The surface of protein FAM136A that the binder covers is built almost entirely from helices, and it mixes aromatic and aliphatic side chains with glutamines and charged residues. The starting minibinder had 65 residues, arranged as two helices joined by an acidic loop.

Target sequence: MEEEARKFTEKFEQLQSRITKCVLPVEKKMAQCTLDCYKDMSDDKVVHRCAESCQQGYQQISKKIQNELQSLQSSVQSCQQSVIQRLSPKMEEARGNTSAMNAVQTEFEEGARRCLKEAEPQLPQLEARIKKILSQA

Starting binder: MSFLRYQFKLQIVVIFVRIVLLFLKFLEPVKDGDDDDGDDPVDPLKRRIKSLLEIVVKLLKSMLS

Co-folded model of the target and the binder:
């Protein structure tokens, strides 16, 4: 379980690194737009409305990316719930029996490990969808 | 500006926290506080929970730096 969690975390962090590089041009455009709003500071309400307008496009992109990340989390959560539904009756039957309880807990760990393994092939598809969102920015 | 880095790490933290919570559900019925005979079937699960929590802590520290 620990090794599988470490491998998934490494792959996800590598995906994050690649996406962050693709996000930098979008973040630069938003920052430059915002900075330009401060060229005339005579009216603070005008500056703040200008800056808010610059950020709206970025906020929509951020929401789309957040939704994609949440779809991965939901997929793993659904897998985890299936493991629980399958093993809960076996856990009740194993109560009070050390050998049976060890076996059920081993099956649970294997189920949790499998959920992470099934999430790994979703990472390239997730990356492609996020890059498409960023390319249309 | 670093909002997306924060969001990525937060999602992975949520995944591991949910795994920890599921492991805790399997520990719940054995807590009656009576004894600890050393062959407790819960010990391997506790070790896995500890390992997952260490990953979560590492991710949280990375978000703060």
């Amino acid at each position: 379980m620990e090794e599988e969690a470490r491998k998934f975390t490494e792959k996800f962090e590598q995906l994050q690194s690649r996406i962050t590089k693709c996000v930098l041009p979008v973040e630069k455009k938003m920052a430059q737009c915002t900075l330009d709003c401060y060229k005339d500071m005579s009216d603070d309400k005008v500056v703040h409305r200008c800056a808010e307008s610059c950020q709206q496009g970025y906020q929509q992109i951020s929401k789309k990316i957040q939704n994609e990340l949440q779809s991965l989390q939901s997929s793993v959560q659904s897998c985890q719930q299936s493991v629980i539904q399958r093993l809960s009756p076996k856990m009740e039957e194993a109560r009070g029996n050390t050998s049976a309880m060890n076996a059920v807990q081993t099956e649970f760990e294997e189920g949790a490990r499998r959920c992470l393994k099934e999430a790994e092939p979703q990472l390239p598809q997730l990356e492609a969808r996020i890059k498409k969102i960023l390319s249309q920015a | 500006m670093s909002f997306l880095r924060y969001q990525f790490k937060l999602q992975i933290v949520v995944i591991f926290v949910r795994i920890v919570l599921l492991f805790l559900k399997f520990l719940e019925p054995v807590k009656d506080g009576d004894d600890d005979d050393g062959d407790d079937p819960v010990d391997p699960l506790k070790r896995r929970i500890k390992s997952l929590l260490e990953i979560v802590v590492k991710l949280l520290k990375s978000m703060l730096s």

All structures and effects on binding described here were computed, and none was measured at the bench.

## Candidate 1: K58R

K58R ranked level with the starting design, which remained the working design. The change preserved a positive charge in the binder's second helix, and neither version could be placed reliably on the target.

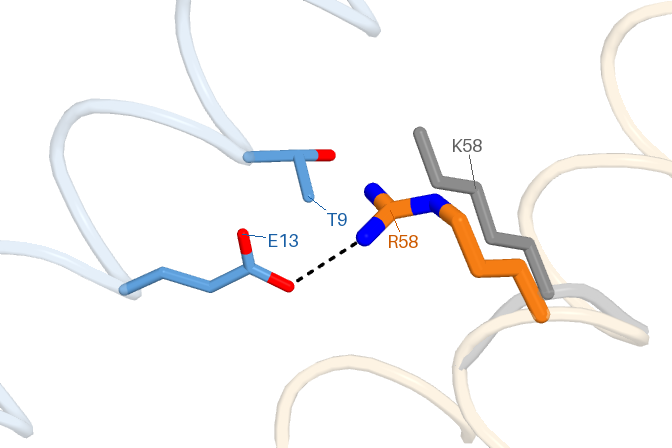
K58R is shown with target Thr9 and Glu13, the old side chain in gray, the new in orange and target residues in blue. The close-ups each come from a single predicted structure, whose polar contacts are dashed; only those that persist from model to model count as bonds in the text.

## Candidate 2: F23I/R48Y

F23I/R48Y made no appreciable difference and was dropped. It took an aromatic ring from the first helix and put one in place of a charge in the second, but the binder still had no dependable pose.

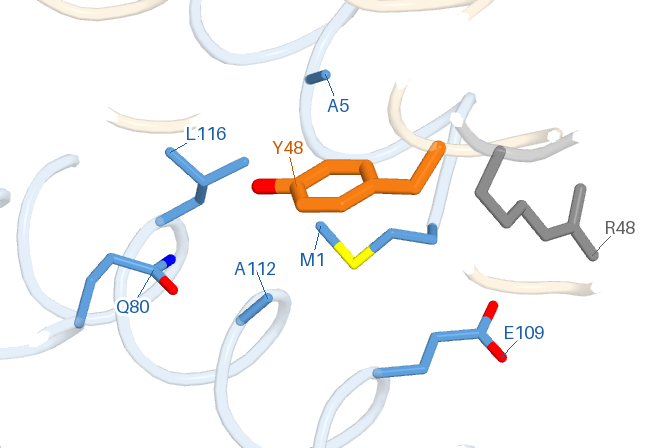
R48Y is shown with target Met1, Ala5, Gln80, Glu109, Ala112 and Leu116.

## Candidate 3: F23L

F23L was predicted to be neutral and was not kept. Replacing this first-helix ring with a smaller aliphatic side chain left the binding mode unresolved, so there were no contacts to compare.

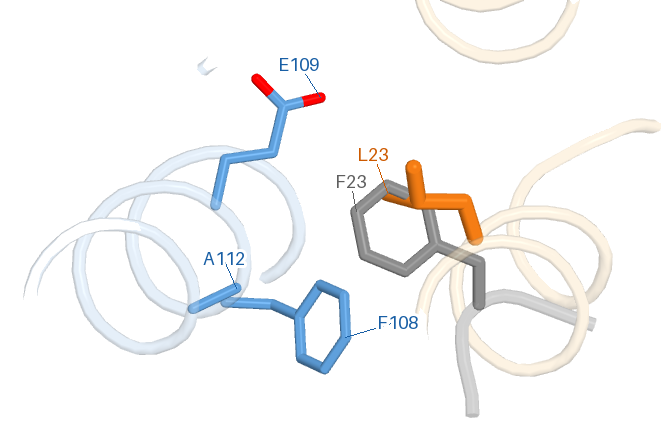
F23L appears with target Phe108, Glu109 and Ala112.

## Candidate 4: Q11T/I12L/F26L

Q11T/I12L/F26L ranked higher and became the working design. A credible pose emerged, with all three first-helix positions facing the target. Binder Thr11 lay against target Phe12 and hydrogen-bonded to Gln73, binder Leu12 met target Phe8 and Phe12, and binder Leu26 reached target Met91, Gln105 and Phe108. Smaller or differently branched side chains may have let the helix settle against these rings, though no single change can be credited.

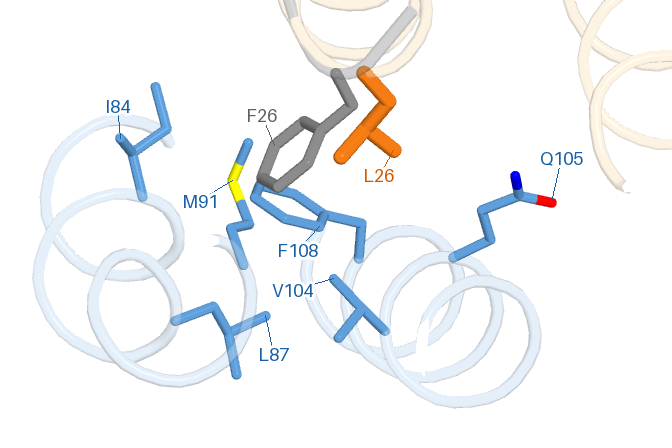
F26L is shown among target Ile84, Leu87, Met91, Val104, Gln105 and Phe108.

## Candidate 5: F3Y/I19L/F23W

F3Y/I19L/F23W was predicted to be tolerated, with no gain to carry forward. In the first helix, Tyr3 sat more firmly against target Ser62 than phenylalanine had, and position 19 exchanged target Met1 and Leu116 for Phe108. Binder Trp23 retained target Phe108 and Glu109, its larger ring finding no new partner.

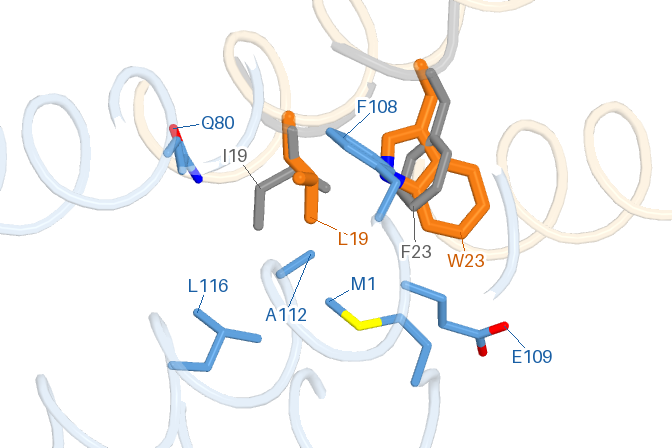
I19L/F23W is shown with target Met1, Gln80, Phe108, Glu109, Ala112 and Leu116.

## Candidate 6: G33A/R48I

G33A/R48I was predicted to be advantageous, and both changes were adopted. In the second helix, Arg48 had formed a salt bridge with target Glu109. Isoleucine gave that up but stayed against Glu109 and also reached target Met1. Elsewhere, binder Phe23 gained target Ala112 and binder Pro41 left target Thr98. Nonpolar packing may be worth more here than the ion pair, although G33A, in the loop and without lasting contact before or after, could also have contributed.

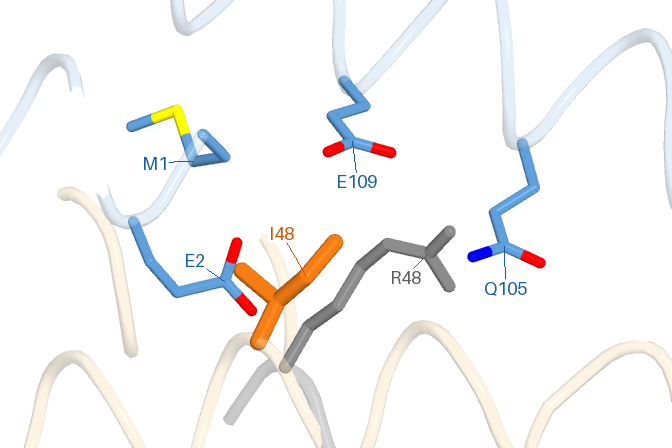
R48I appears with target Met1, Glu2, Gln105 and Glu109.

## Candidate 7: D39A

D39A left the ranking essentially unchanged and was set aside. The loop aspartate had only grazed target Thr98, and alanine made no lasting contact, suggesting that this charge mattered little.

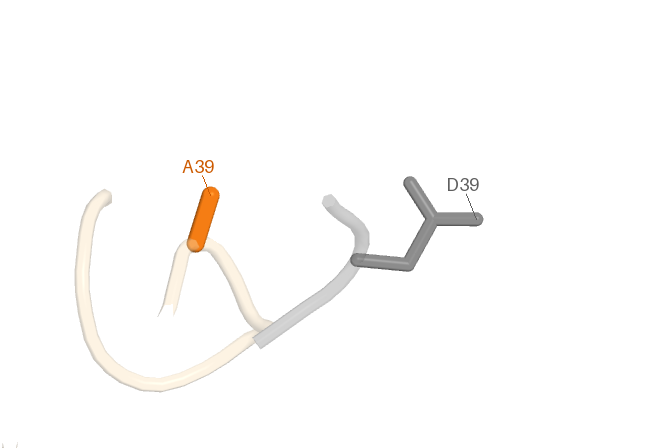
D39A is shown with the old binder laid onto the new pose and no target residue near enough to draw.

## Candidate 8: F8K

F8K was predicted to be severely damaging and was rejected. Binder Phe8, in the first helix, had nestled among target Phe12, Leu15, Gln16, Ile19, Ile65, Leu69 and Ile130. With lysine, the binder no longer had a reliable pose. The likely cause is the cost of burying a charge in a mostly hydrophobic pocket.

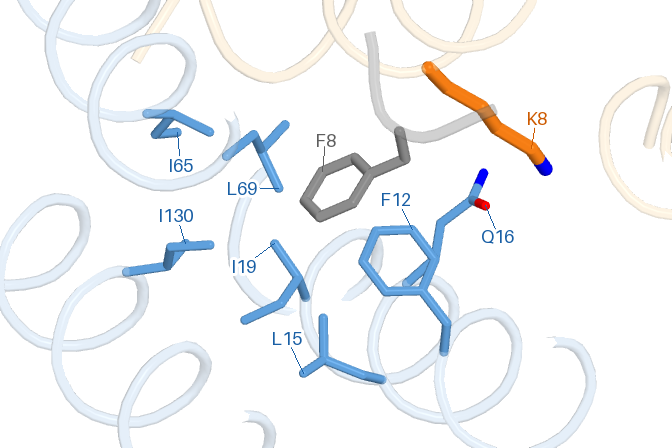
F8K is laid onto the earlier pose, among target Phe12, Leu15, Gln16, Ile19, Ile65, Leu69 and Ile130.

## Candidate 9: I19F

With I19F the design was expected to be a stronger binder, and it became the working design. Isoleucine at this first-helix position had touched target Met1 and Leu116. Phenylalanine kept both and extended to Val76, Gln80, Ala112 and Cys115. The gain belongs to this change alone, probably because the ring filled a largely nonpolar hollow that isoleucine had left partly empty.

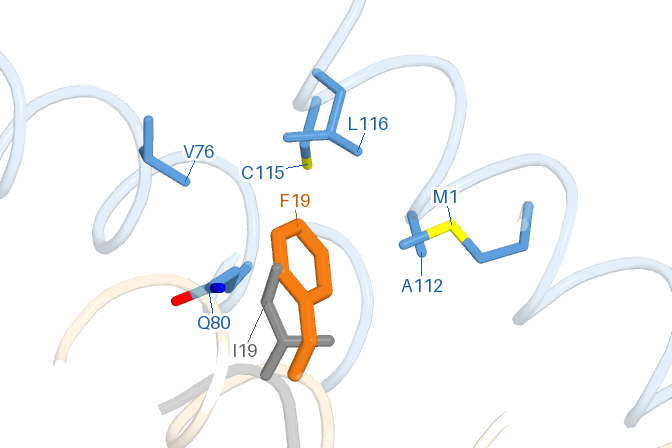
I19F is shown among target Met1, Val76, Gln80, Ala112, Cys115 and Leu116.

## Candidate 10: R5K

R5K ranked alongside the working design and was not retained. Arginine and lysine both merely brushed target Gln16 from the first helix, so charge and contact were conserved.

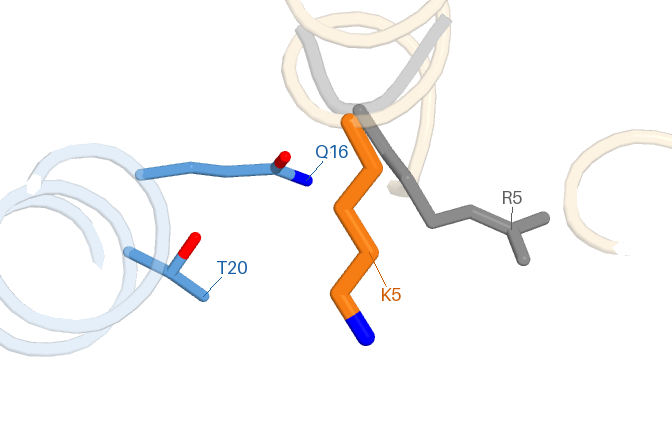
R5K appears with target Gln16 and Thr20.

## Candidate 11: L10E

L10E was predicted to be tolerated but was not adopted. Leucine had made no persistent contact, and glutamate only skimmed target Gln73. This first-helix position probably accepted a charge because it lay outside the buried face.

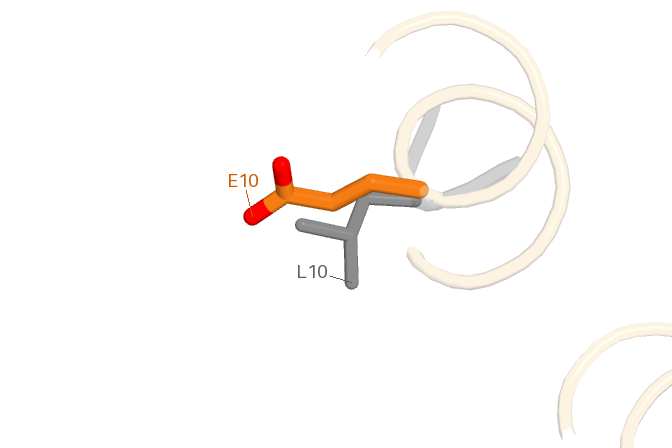
L10E is shown with no target residue close enough to draw.

## Candidate 12: D32E

The ranking hardly moved with D32E, and the working design stood. Lengthening this acidic loop residue removed a faint contact with target Arg95, which apparently had contributed little.

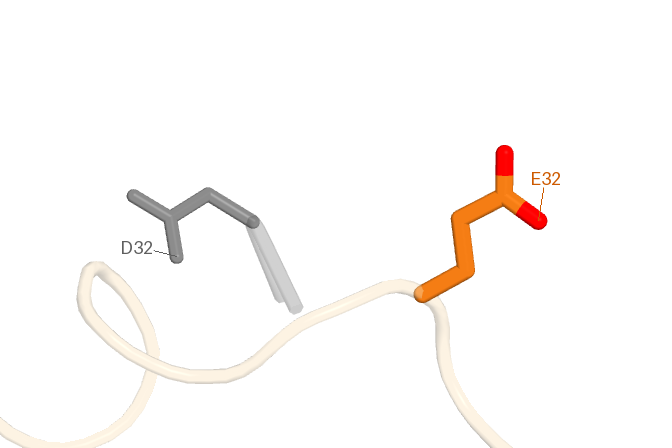
D32E is shown with the old binder laid onto the new pose and no target residue within drawing range.

## Candidate 13: F19W/S51G

F19W/S51G ranked about the same and was dropped. Binder Trp19 held target Met1, Gln80, Ala112 and Cys115 but lost Val76 and Leu116. In the second helix, Ser51 had rested against target Glu2, whereas glycine only grazed Glu2 and Arg6. Binder Arg18 gained contact with target Gln80 and a hydrogen bond to Gln81, binder Ile55 reached target Arg6, and binder Leu22 left Gln80. These gains and losses may have cancelled.

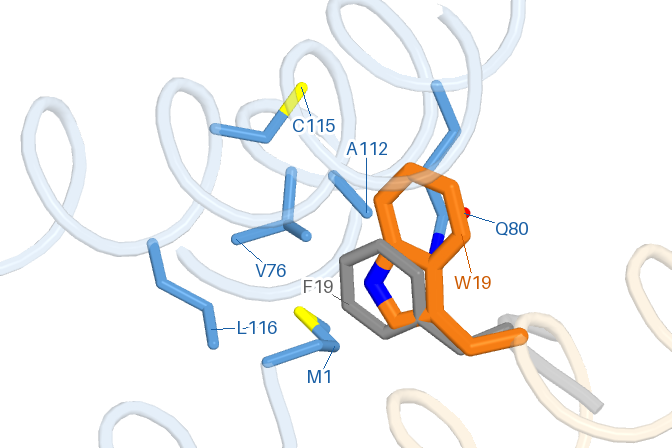
F19W is shown among target Met1, Val76, Gln80, Ala112, Cys115 and Leu116.

## Candidate 14: F8L

F8L was predicted to be tolerated, though phenylalanine stayed in the working design. Leucine kept target Phe12, Gln16 and Leu69 but no longer reached Leu15, Ile19, Ile65 or Ile130. Binder Lys9 traded its salt bridge with target Glu13 for contact with Gln16. The thinner contacts do not explain the level result, but comparison with F8K suggests that nonpolar character matters more here than size.

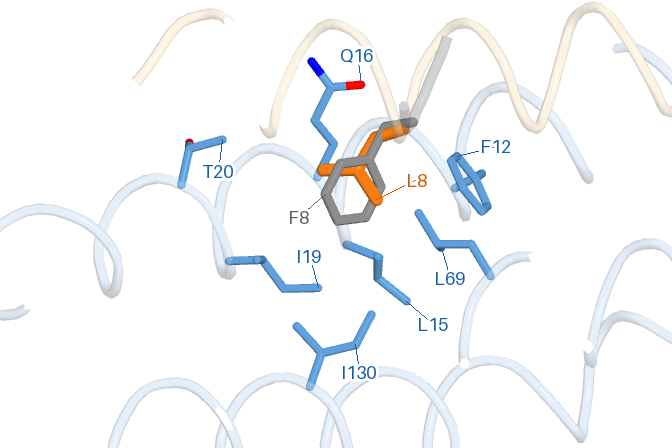
F8L appears with target Phe12, Leu15, Gln16, Ile19, Thr20, Leu69 and Ile130.

## Candidate 15: F19H/F23L

F19H/F23L was expected to give a far weaker binder and was discarded. Binder His19 kept target Met1 and hydrogen-bonded to Gln80, but lost Val76, Ala112, Cys115 and Leu116. Position 23 went from target Met1, Glu109 and Ala112 to Phe108 alone, while binder Leu26 gained target Ile84. A polar ring beside a smaller neighbour probably left this hydrophobic patch poorly covered. The two effects cannot be separated, since F23L had been tried alone only in a design without a reliable pose.

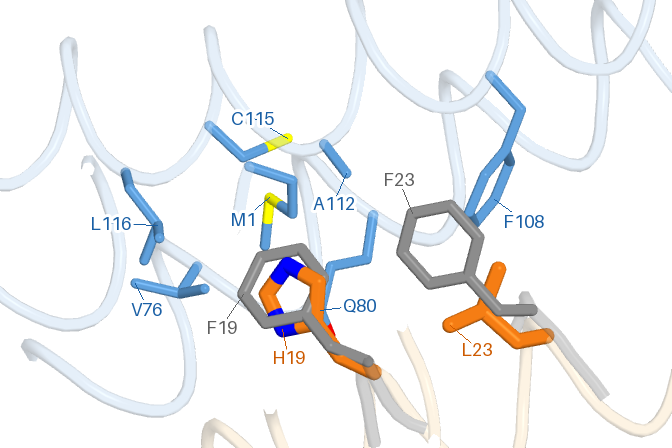
F19H/F23L is shown with target Met1, Val76, Gln80, Phe108, Ala112, Cys115 and Leu116.

## Candidate 16: F19W/P29E

F19W/P29E ranked neither clearly higher nor lower and was not kept. Tryptophan again stayed in the hollow while giving up target Val76 and Leu116. In the loop, Glu29 preserved proline's contact with target Met91 and added a salt bridge to Arg95. Binder Leu52 gained target Met1, and binder Gln7 lost its hydrogen bond to target Ser62. The new ion pair may have been weak or offset by these losses.

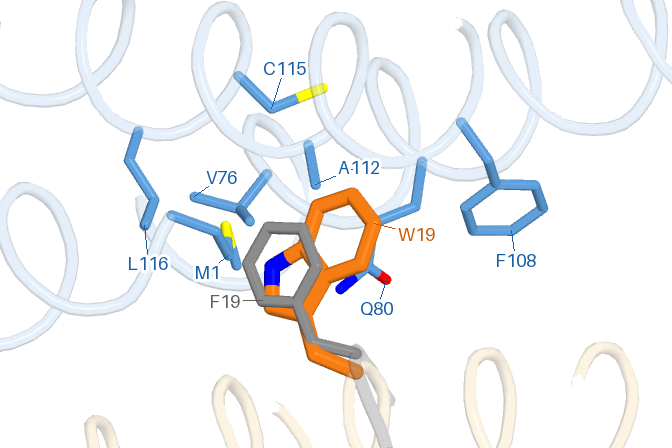
F19W appears with target Met1, Val76, Gln80, Phe108, Ala112, Cys115 and Leu116.

## Candidate 17: L4I/G38E

L4I/G38E ranked higher, and both changes were kept. Near the start of the first helix, Ile4 retained leucine's contacts with target Val23 and Ile65 but lost Ser62, and binder Phe8 lost target Ile65. Loop position 38 had no lasting contact in either form. The contacts do not account for the improvement, and neither change was tested alone.

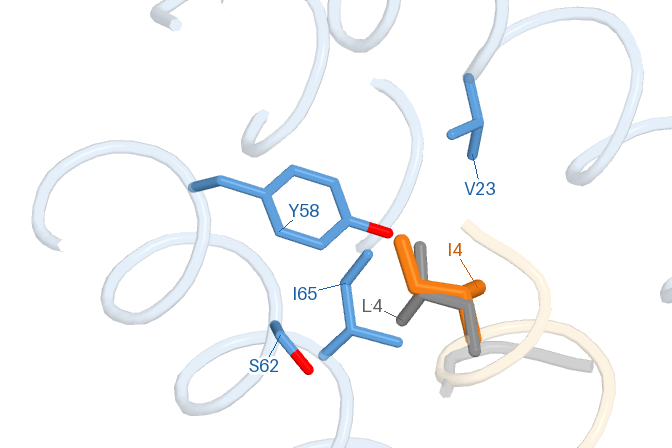
L4I is shown with target Val23, Tyr58, Ser62 and Ile65.

## The resulting design

Candidate 17 was the best overall and ranked far higher than the start, with a confidently predicted interface. It carried L4I/Q11T/I12L/I19F/F26L/G33A/G38E/R48I.

Final binder: MSFIRYQFKLTLVVIFVRFVLLFLKLLEPVKDADDDDEDDPVDPLKRIIKSLLEIVVKLLKSMLS

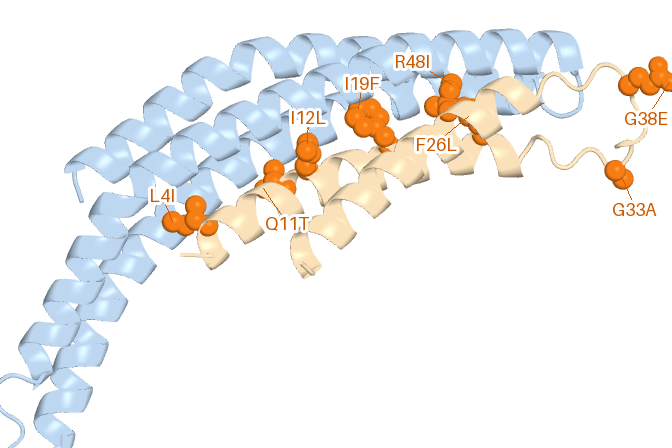
The final complex shows the target in pale blue and the binder in pale orange, with side chains that differ from the start as orange spheres.

The predictions favored a long nonpolar face on the binder's first helix. Position 8 called for phenylalanine or leucine against target Phe12 and Leu69. Position 19 did best with a large hydrophobic aromatic near target Met1, Ala112 and Cys115: phenylalanine improved on isoleucine, and candidates with tryptophan held level. Binder Ile4, Thr11, Leu12, Ile15, Leu22, Phe23 and Leu26 extended that face, supported by Ile48 from the second helix, although their individual contributions were not established.

Polar contacts accompanied this core, pairing binder Gln7, Lys9, Arg18 and Ser51 with target Ser62, Glu13, Gln77 and Glu2, respectively. Single changes at peripheral binder positions 5, 10, 32 and 39 offered little. The predictions argued most strongly against a charged side chain such as lysine at position 8, and against combining a polar ring at position 19 with a smaller side chain at position 23.